These notes follow one antibody Fv, a paired VH and VL, as single edits were tried on it in turn. The target is an FAD-binding protein from the Bacteroidota, and the stretch shown may be only one domain of it.

Target sequence: MMDYIVKISSAEWINHDVLKVTTNKPKGYTFIPGQATNLTINKPGLDKKSAPFTFTSTPDKPYLEFIIKIYADHNGFTNELQQVKPGDELKIGDP

Starting design, VH then VL: VH: EVQLQQSGPGLVKPSQTLSLTCAISGDSLAKKVLWLNWIRQSPSRGLEWLGRTLSGPRRSNDYAVSVKSRITINPDTSKNQFSLQLNSVTPEDTAVYYCARESFIVLGPKVGQMLDVWGQGTMVTVSS VL: QAVVTQPASVSGSPGQSITISCTGTSSDVRVLDSVSWYQQHPGKAPKLIIYEVSNRASGISYRFSGSKSGNTASLTISGLQAEDEANYYCSSLGSTISFGGGTKVTVL

Backbone model:
Amino acid sequence: MMDYIVKISSAEWINHDVLKVTTNKPKGYTFIPGQATNLTINKPGLDKKSAPFTFTSTPDKPYLEFIIKIYADHNGFTNELQQVKPGDELKIGDP
Amino acid sequence: EVQLQQSGPGLVKPSQTLSLTCAISGDSLAKKVLWLNWIRQSPSRGLEWLGRTLSGPRRSNDYAVSVKSRITINPDTSKNQFSLQLNSVTPEDTAVYYCARESFIVLGPKVGQMLDVWGQGTMVTVSS
Amino acid sequence: QAVVTQPASVSGSPGQSITISCTGTSSDVRVLDSVSWYQQHPGKAPKLIIYEVSNRASGISYRFSGSKSGNTASLTISGLQAEDEANYYCSSLGSTISFGGGTKVTVL
Repeated sequence: MMDYIVKISSAEWINHDVLKVTTNKPKGYTFIPGQATNLTINKPGLDKKSAPFTFTSTPDKPYLEFIIKIYADHNGFTNELQQVKPGDELKIGDP
Repeated sequence: EVQLQQSGPGLVKPSQTLSLTCAISGDSLAKKVLWLNWIRQSPSRGLEWLGRTLSGPRRSNDYAVSVKSRITINPDTSKNQFSLQLNSVTPEDTAVYYCARESFIVLGPKVGQMLDVWGQGTMVTVSS
Repeated sequence: QAVVTQPASVSGSPGQSITISCTGTSSDVRVLDSVSWYQQHPGKAPKLIIYEVSNRASGISYRFSGSKSGNTASLTISGLQAEDEANYYCSSLGSTISFGGGTKVTVL
């Protein structure tokens, strides 16, 4: 419904195919533990695909966190996600 | 805490390649996706950003236009280091060279950007 | 091709407040969206004092403050002290990073 723009503050490989991404939290953005949101890379050429991911940060934190398995052998969203870096933007939906 | 320690020769002859290394402690280039910068300083030009490299499996570089044709910055995750190579140097490349980490931090509803950790500097003289 | 400019020098007496300007050279005010300030004493590496226009770095005295208005960012040092005598650089940060020419602060 409503899209929010967030900026990546950190990206960290937990292992060879799991990426932990941290962003700011939009003002007034709230969720219940276990909820997910749709993620889209906010960059020309990479903004055609999206997928839902569960918040892995608690709702009280000033940031959002996602722990995402990368499927580099698929032509999908997570294959493109491995290109993100600090300073890049994501579009997120409502929880 | 995170520290950057520089190494490399202080004297380079004209037309040769300037090579410097910056070692990182307290942070991991193998795990974190980090922007790693080189900056130089001379009396005539002050502080001059040269470029940056992205650590991690997908590499990306941004280089200043003034040196783009001659510069290479590479991470070395196995040594937790990154390097500067500047080809075909002239006396105008004489400067103190600094490495610096670029950090992003959540500032409430937005994300801040800064060069928060700097190496100690390496004076490089280009002279015959 | 400076992206931002600074005065070459500013001086003040102990206890006074001084302000250093960092002015964009183009009409595009987005160059000042992310501004940082660095203090550099002779022989030392630059030290981050202010980031994102107005946020103090960890351990930096409240005497240092940052602001912007229009096409100019400013660093203010209140209660000027002898150890504040140094060079100060502003920087515009984005996909490329630019530094101002530096301002030498002299404490009279």

Residues are numbered sequentially along each chain as shown. Everything said here about structure and binding, outcomes included, comes from computational prediction; none of it was measured.

In the starting model, VH made all the main contacts and VL made none of them. The binder's first heavy-chain loop, CDR-H1, lay along a target strand: VH Lys31 and Val33 formed backbone-to-backbone hydrogen bonds with target Trp13 and Ala11, and VH Lys32 rested against target Glu12. VH Trp35 lay against target Lys85 and made a side-chain hydrogen bond to the backbone of target Pro86. From CDR-H2, VH Leu54 met target Lys85, Pro57 met Trp13 and Arg58 met Gln83. CDR-H3 covered the other side of the site: VH Phe104 sat against target Ser9, Pro86 and Gly87, Val106 against Asn24 and Tyr63, and Val111 against Lys7, Ser9 and Asn24, while the backbone of VH Pro109 hydrogen-bonded to Asn24. This design was the first current lead.

Trial 1 made the edit R58V in VH CDR-H2. The predicted affinity of the R58V variant, set against the current lead, came out far behind, and the lead was kept. In the lead, the long, charged Arg58 lay against target Gln83. With valine there, the model gave no dependable placement, so the new contacts cannot be read. A likely reason is that valine is too short and too greasy to replace arginine beside a polar glutamine.

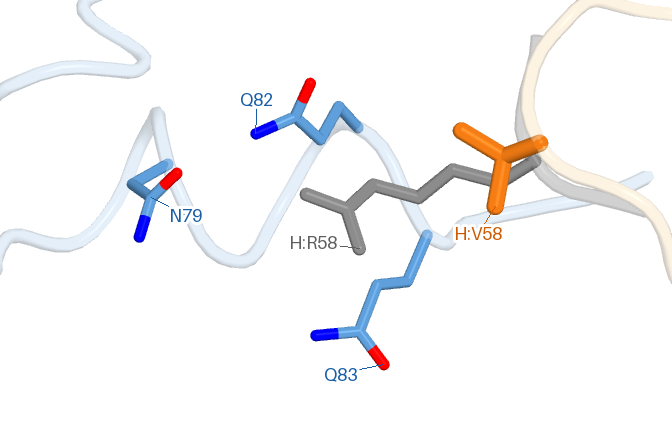
VH R58V, with the variant laid onto the earlier design's pose, near target Asn79, Gln82 and Gln83; the old side chain is gray, the new one orange and the target's residues blue. Throughout, dashed lines are the polar contacts of just the one model drawn; the text follows the consensus of the predictions, so the two can differ.

Trial 2 made the edit F104S in VH CDR-H3. Binding-wise, the F104S variant was predicted to be severely impaired, and the lead stayed as it was. Phe104 had covered target Ser9, Pro86 and Gly87 with a broad aromatic face. The serine variant had no reliable modelled pose. Serine is small and polar, so it probably could not supply the hydrophobic surface that phenylalanine had offered to the proline and its neighbours.

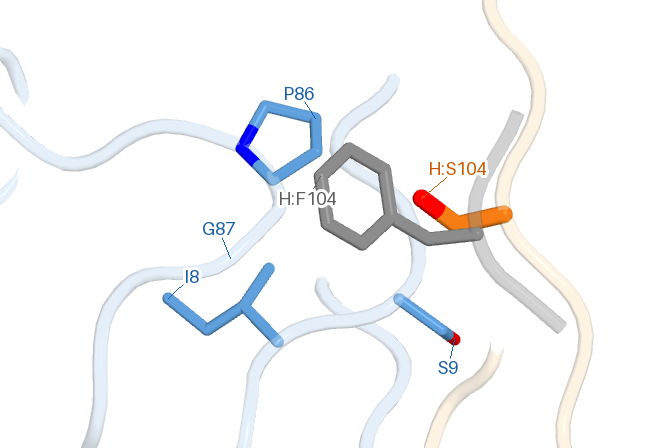
VH F104S beside target Ile8, Ser9, Pro86 and Gly87.

Trial 3 returned to VH position 58 with the edit R58S. It was scored on predicted binding. Verdict: a large loss, with the lead unchanged. The residue being replaced was again the arginine that met target Gln83, and again the variant could not be placed with confidence. Serine is polar where valine is not, yet both fared badly. What they share is a short side chain, which suggests that arginine's reach mattered here.

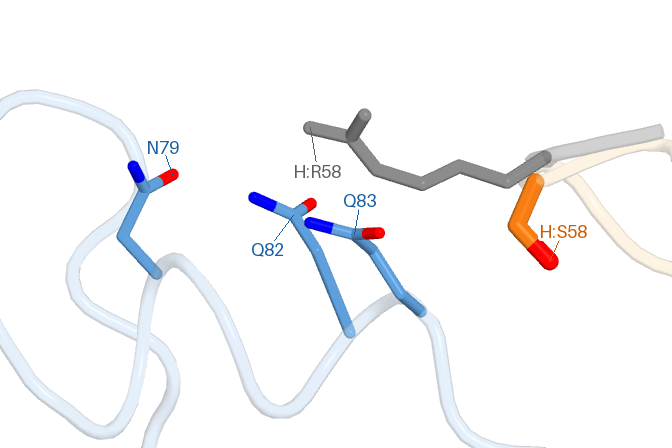
VH R58S, with the variant laid onto the earlier design's pose, near target Asn79, Gln82 and Gln83.

Trial 4 made the edit P109D in VH CDR-H3. Under the P109D variant, interaction with the target was predicted to be favoured, and the edit was carried forward into a new current lead. Pro109 had offered a backbone hydrogen bond to target Asn24. Asp109 kept that bond, and its side chain also settled against target Lys27. An acidic residue beside a basic one is a natural match of charge, and this probably contributed to the gain.

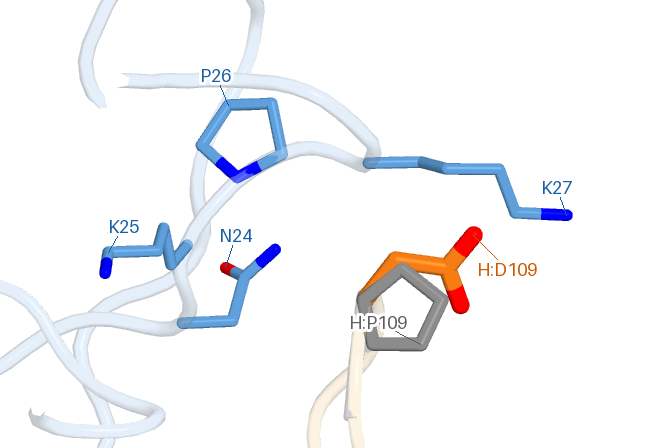
VH P109D beside target Asn24, Lys25, Pro26 and Lys27.

Trial 5 made the edit A30K at VH position 30 in CDR-H1, next to the residues that pair with the target strand. The predicted affinity of the A30K variant, set against the current lead, came out about even, so the lead was kept. Ala30 had no lasting contact with the target, and Lys30 managed only a glancing one with Trp13. A long side chain that finds so little to hold would be expected to change little.

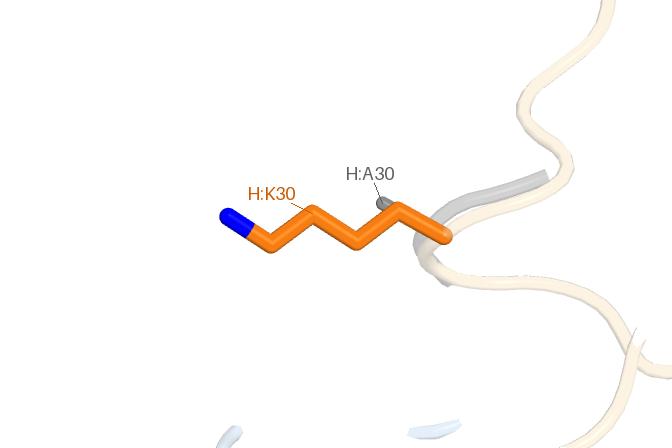
VH A30K, where no target residue is close enough to be drawn.

Trial 6 made the edit I105P in VH CDR-H3, between Phe104 and Val106. Binding-wise, the I105P variant was predicted to be greatly improved, and it became the current lead, now carrying both P105 and D109. Ile105 had no steady contact with the target, and Pro105 itself only grazed Ser9. The clearer change was next door, where the backbone of VH Phe104 gained a hydrogen bond to target Ser9. Proline is rigid, so it may have helped hold the loop in a shape that suits its neighbour, though the contacts alone do not prove this.

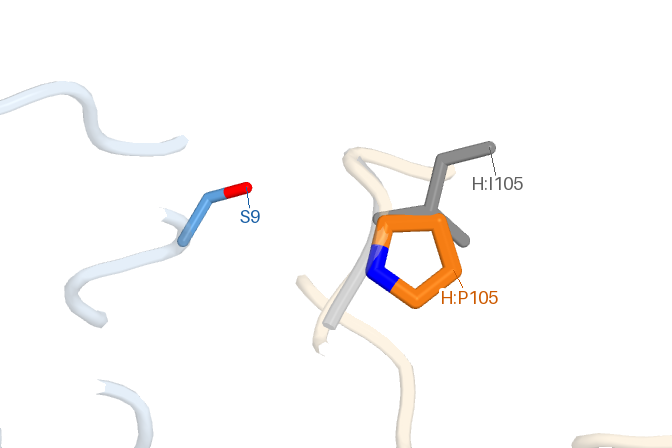
VH I105P beside target Ser9.

Trial 7 tried the edit A30K again, this time on the new lead. It was scored on predicted binding. Verdict: neutral, or very nearly so, and the lead did not change. In this background, Ala30 already had a slight contact with target Trp13, and Lys30 had the same. The extra length and charge appeared to find no partner, much as they had on the earlier lead.

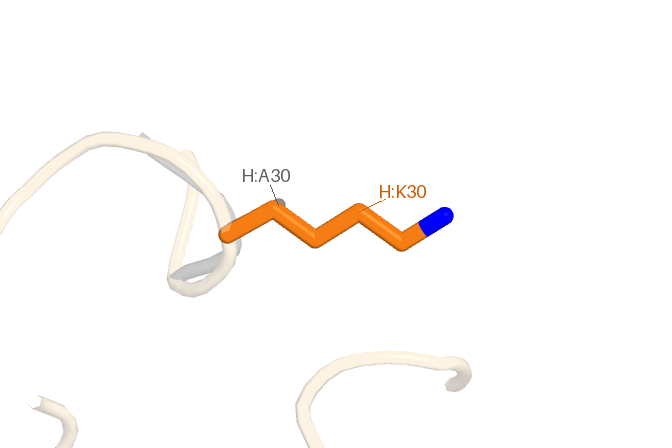
VH A30K on the later lead, where no target residue is close enough to be drawn.

Trial 8 made the edit V33P in VH CDR-H1. Under the V33P variant, interaction with the target was predicted to be strongly disfavoured, and the lead was kept. Val33 had paired with target Ala11 through its backbone and had rested against Ala11, Lys85 and Pro86. Pro33 kept only the contact with Ala11. The backbone bond between VH Lys31 and target Trp13 went too, and VH Arg58 shifted from Gln83 to Gln82. Proline's rigid ring is a poor fit for a backbone engaged in strand-like pairing, which probably explains much of the loss.

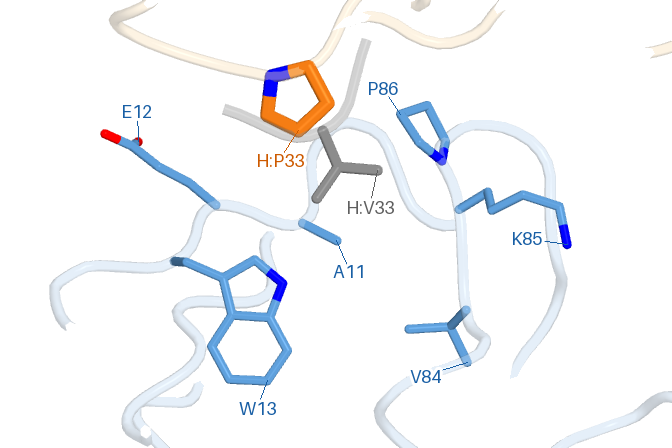
VH V33P beside target Ala11, Glu12, Trp13, Val84, Lys85 and Pro86.

Trial 9 made the edit V33L at the same VH position. The predicted affinity of the V33L variant, set against the current lead, came out about even, and the lead stayed in place. Leu33 kept the backbone bond to target Ala11 and the contacts with Ala11 and Pro86, but gave up the one with Lys85. VH Arg58 added a contact with Gln82. Leucine, like valine, is hydrophobic and leaves the backbone free to pair, so a similar result is reasonable.

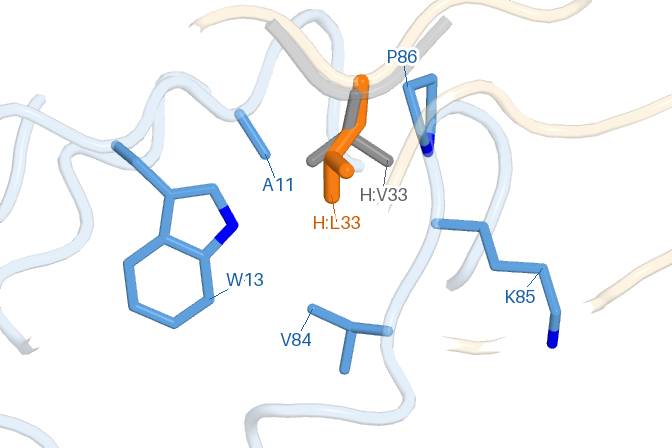
VH V33L beside target Ala11, Trp13, Val84, Lys85 and Pro86.

Trial 10 made the edit S60A in VH CDR-H2. Binding-wise, the S60A variant was predicted to be essentially unchanged, and the lead was kept. Ser60 had made only a marginal contact with target Lys85, and Ala60 made no steady one. Removing a small hydroxyl group at the margin of the site seems to have cost little.

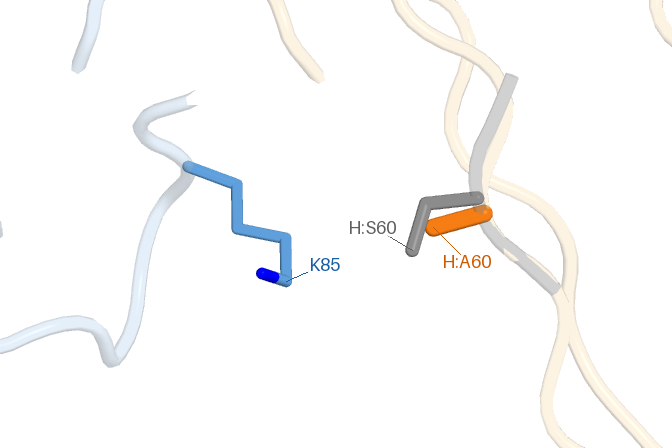
VH S60A beside target Lys85.

Trial 11 made the edit D109L, returning to the VH position that faces target Lys27. It was scored on predicted binding. Verdict: a large loss, and the lead was unchanged. Leu109 still made the backbone bond to target Asn24 and still lay against Lys27, so contact alone was not enough. Leucine has no charge to offer the lysine, which may be part of the reason. Two bonds elsewhere also disappeared: the one from VH Trp35 to the backbone of target Pro86, and the one from the backbone of VH Phe104 to Ser9.

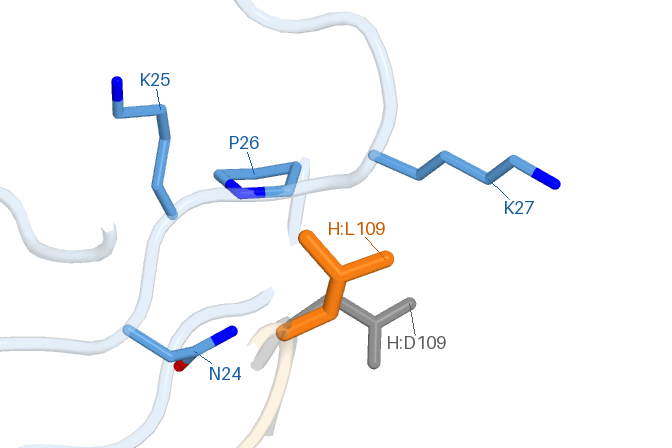
VH D109L beside target Asn24, Lys25, Pro26 and Lys27.

Trial 12 made the edit D109Y. Under the D109Y variant, interaction with the target was predicted to be strongly disfavoured, and the lead was kept. Asp109 had combined its backbone bond to target Asn24 with a side-chain contact to Lys27. No trustworthy pose emerged for the tyrosine, so the fate of those contacts is unknown. Tyrosine is much bulkier than aspartate and lacks its negative charge, and either difference could have hurt.

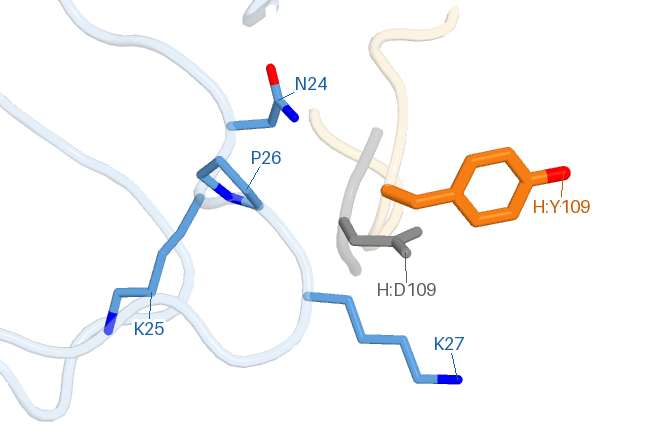
VH D109Y, with the variant laid onto the earlier design's pose, near target Asn24, Lys25, Pro26 and Lys27.

Trial 13 made the edit D109Q. The predicted affinity of the D109Q variant, set against the current lead, came out behind, and the lead was kept. Gln109 reproduced both local contacts, the backbone bond to target Asn24 and the side-chain contact with Lys27. Glutamine is polar but neutral, so the missing negative charge is the likeliest explanation.

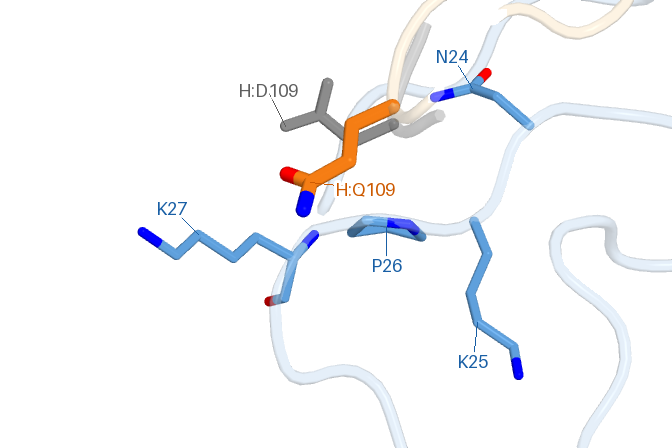
VH D109Q beside target Asn24, Lys25, Pro26 and Lys27.

Trial 14 made the edit K110S, one residue further along VH CDR-H3. Binding-wise, the K110S variant was predicted to be impaired, and the lead was kept. Lys110 had only skimmed target Asn24, and Ser110 did the same. The contacts therefore do not explain the loss.

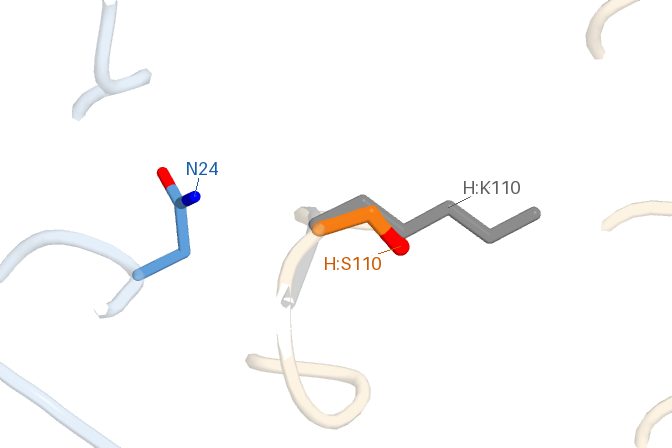
VH K110S beside target Asn24.

Trial 15 made the edit V111M in VH CDR-H3. It was scored on predicted binding. Verdict: a large loss, and the lead was kept. Val111 had nestled against target Lys7, Ser9 and Asn24. The model could not place the methionine variant convincingly. Both side chains are hydrophobic, but methionine is longer, so the space here may suit only a compact residue.

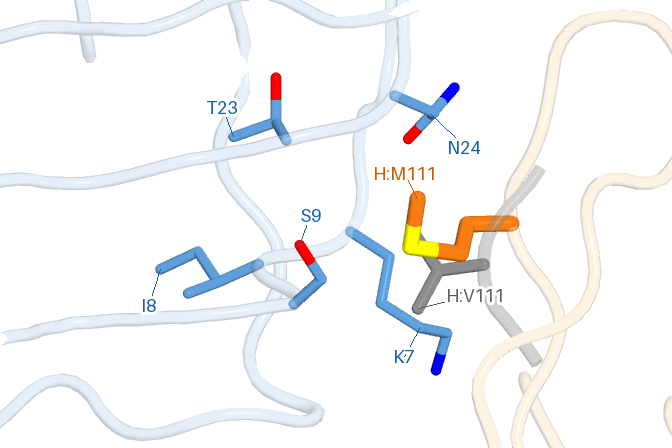
VH V111M beside target Lys7, Ile8, Ser9, Thr23 and Asn24.

Trial 16 made the edit V106W in VH CDR-H3. Under the V106W variant, interaction with the target was predicted to be strongly disfavoured, and the lead was kept. Val106 had touched target Asn24 and Tyr63. Trp106 touched both and added Ser9 and Thr22, yet VH Asp109 lost its contact with Lys27. The large ring system probably gained surface at the expense of the loop's wider fit.

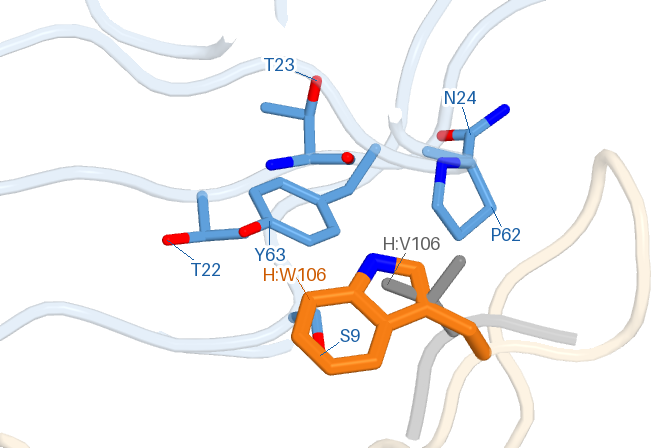
VH V106W beside target Ser9, Thr22, Thr23, Asn24, Pro62 and Tyr63.

The overall best was therefore the lead from trial 6, the starting design with P109D and I105P in VH. It was predicted to bind far better than the start, and its modelled interface was a confident one.

Final design, VH then VL: VH: EVQLQQSGPGLVKPSQTLSLTCAISGDSLAKKVLWLNWIRQSPSRGLEWLGRTLSGPRRSNDYAVSVKSRITINPDTSKNQFSLQLNSVTPEDTAVYYCARESFPVLGDKVGQMLDVWGQGTMVTVSS VL: QAVVTQPASVSGSPGQSITISCTGTSSDVRVLDSVSWYQQHPGKAPKLIIYEVSNRASGISYRFSGSKSGNTASLTISGLQAEDEANYYCSSLGSTISFGGGTKVTVL

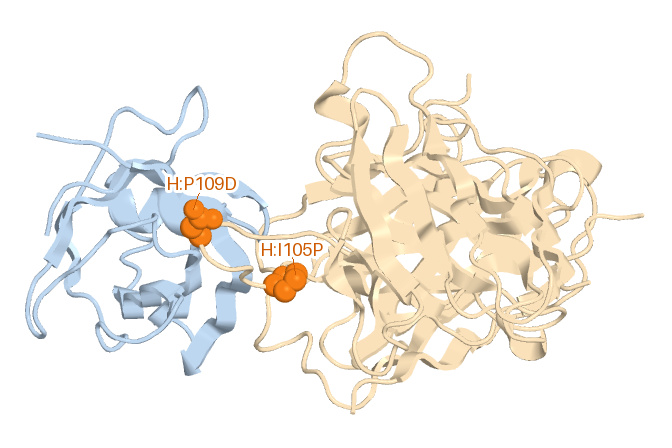
The whole final complex, with the target pale blue, the binder pale orange and the side chains that differ from the start shown as orange spheres.

What does this target want from a binder? The predictions favor a VH that pairs with the strand around target Ala11 and Trp13 through the backbone of CDR-H1. At VH position 33, valine or leucine served about equally well, while proline should be avoided. At position 58, keep the long, charged arginine near Gln83, since both short replacements fared far worse.

In CDR-H3, the predictions favor an aromatic phenylalanine at 104, against Ser9, Pro86 and Gly87, and compact valines at 106 and 111; tryptophan at 106 and methionine at 111 both fared far worse. Position 109 favors aspartate facing Lys27. Proline, leucine, tyrosine and glutamine all ranked below it, and leucine and glutamine did so while still touching the lysine, which points to charge rather than contact alone. Proline at 105 was strongly favored over isoleucine, perhaps through its effect on the loop. Lysine at 110 is better kept than changed to serine, for reasons the contacts do not show.

Positions 30 and 60 seem to offer little, at least for the edits tried. VH Lys31, Lys32, Trp35, Leu54 and Pro57 also touch the target but were never varied, so their importance is inferred from the model alone. The broader lesson is that adding contact is not the same as improving binding: a side chain must suit its neighbour's charge and size, and leave the rest of the loop in place.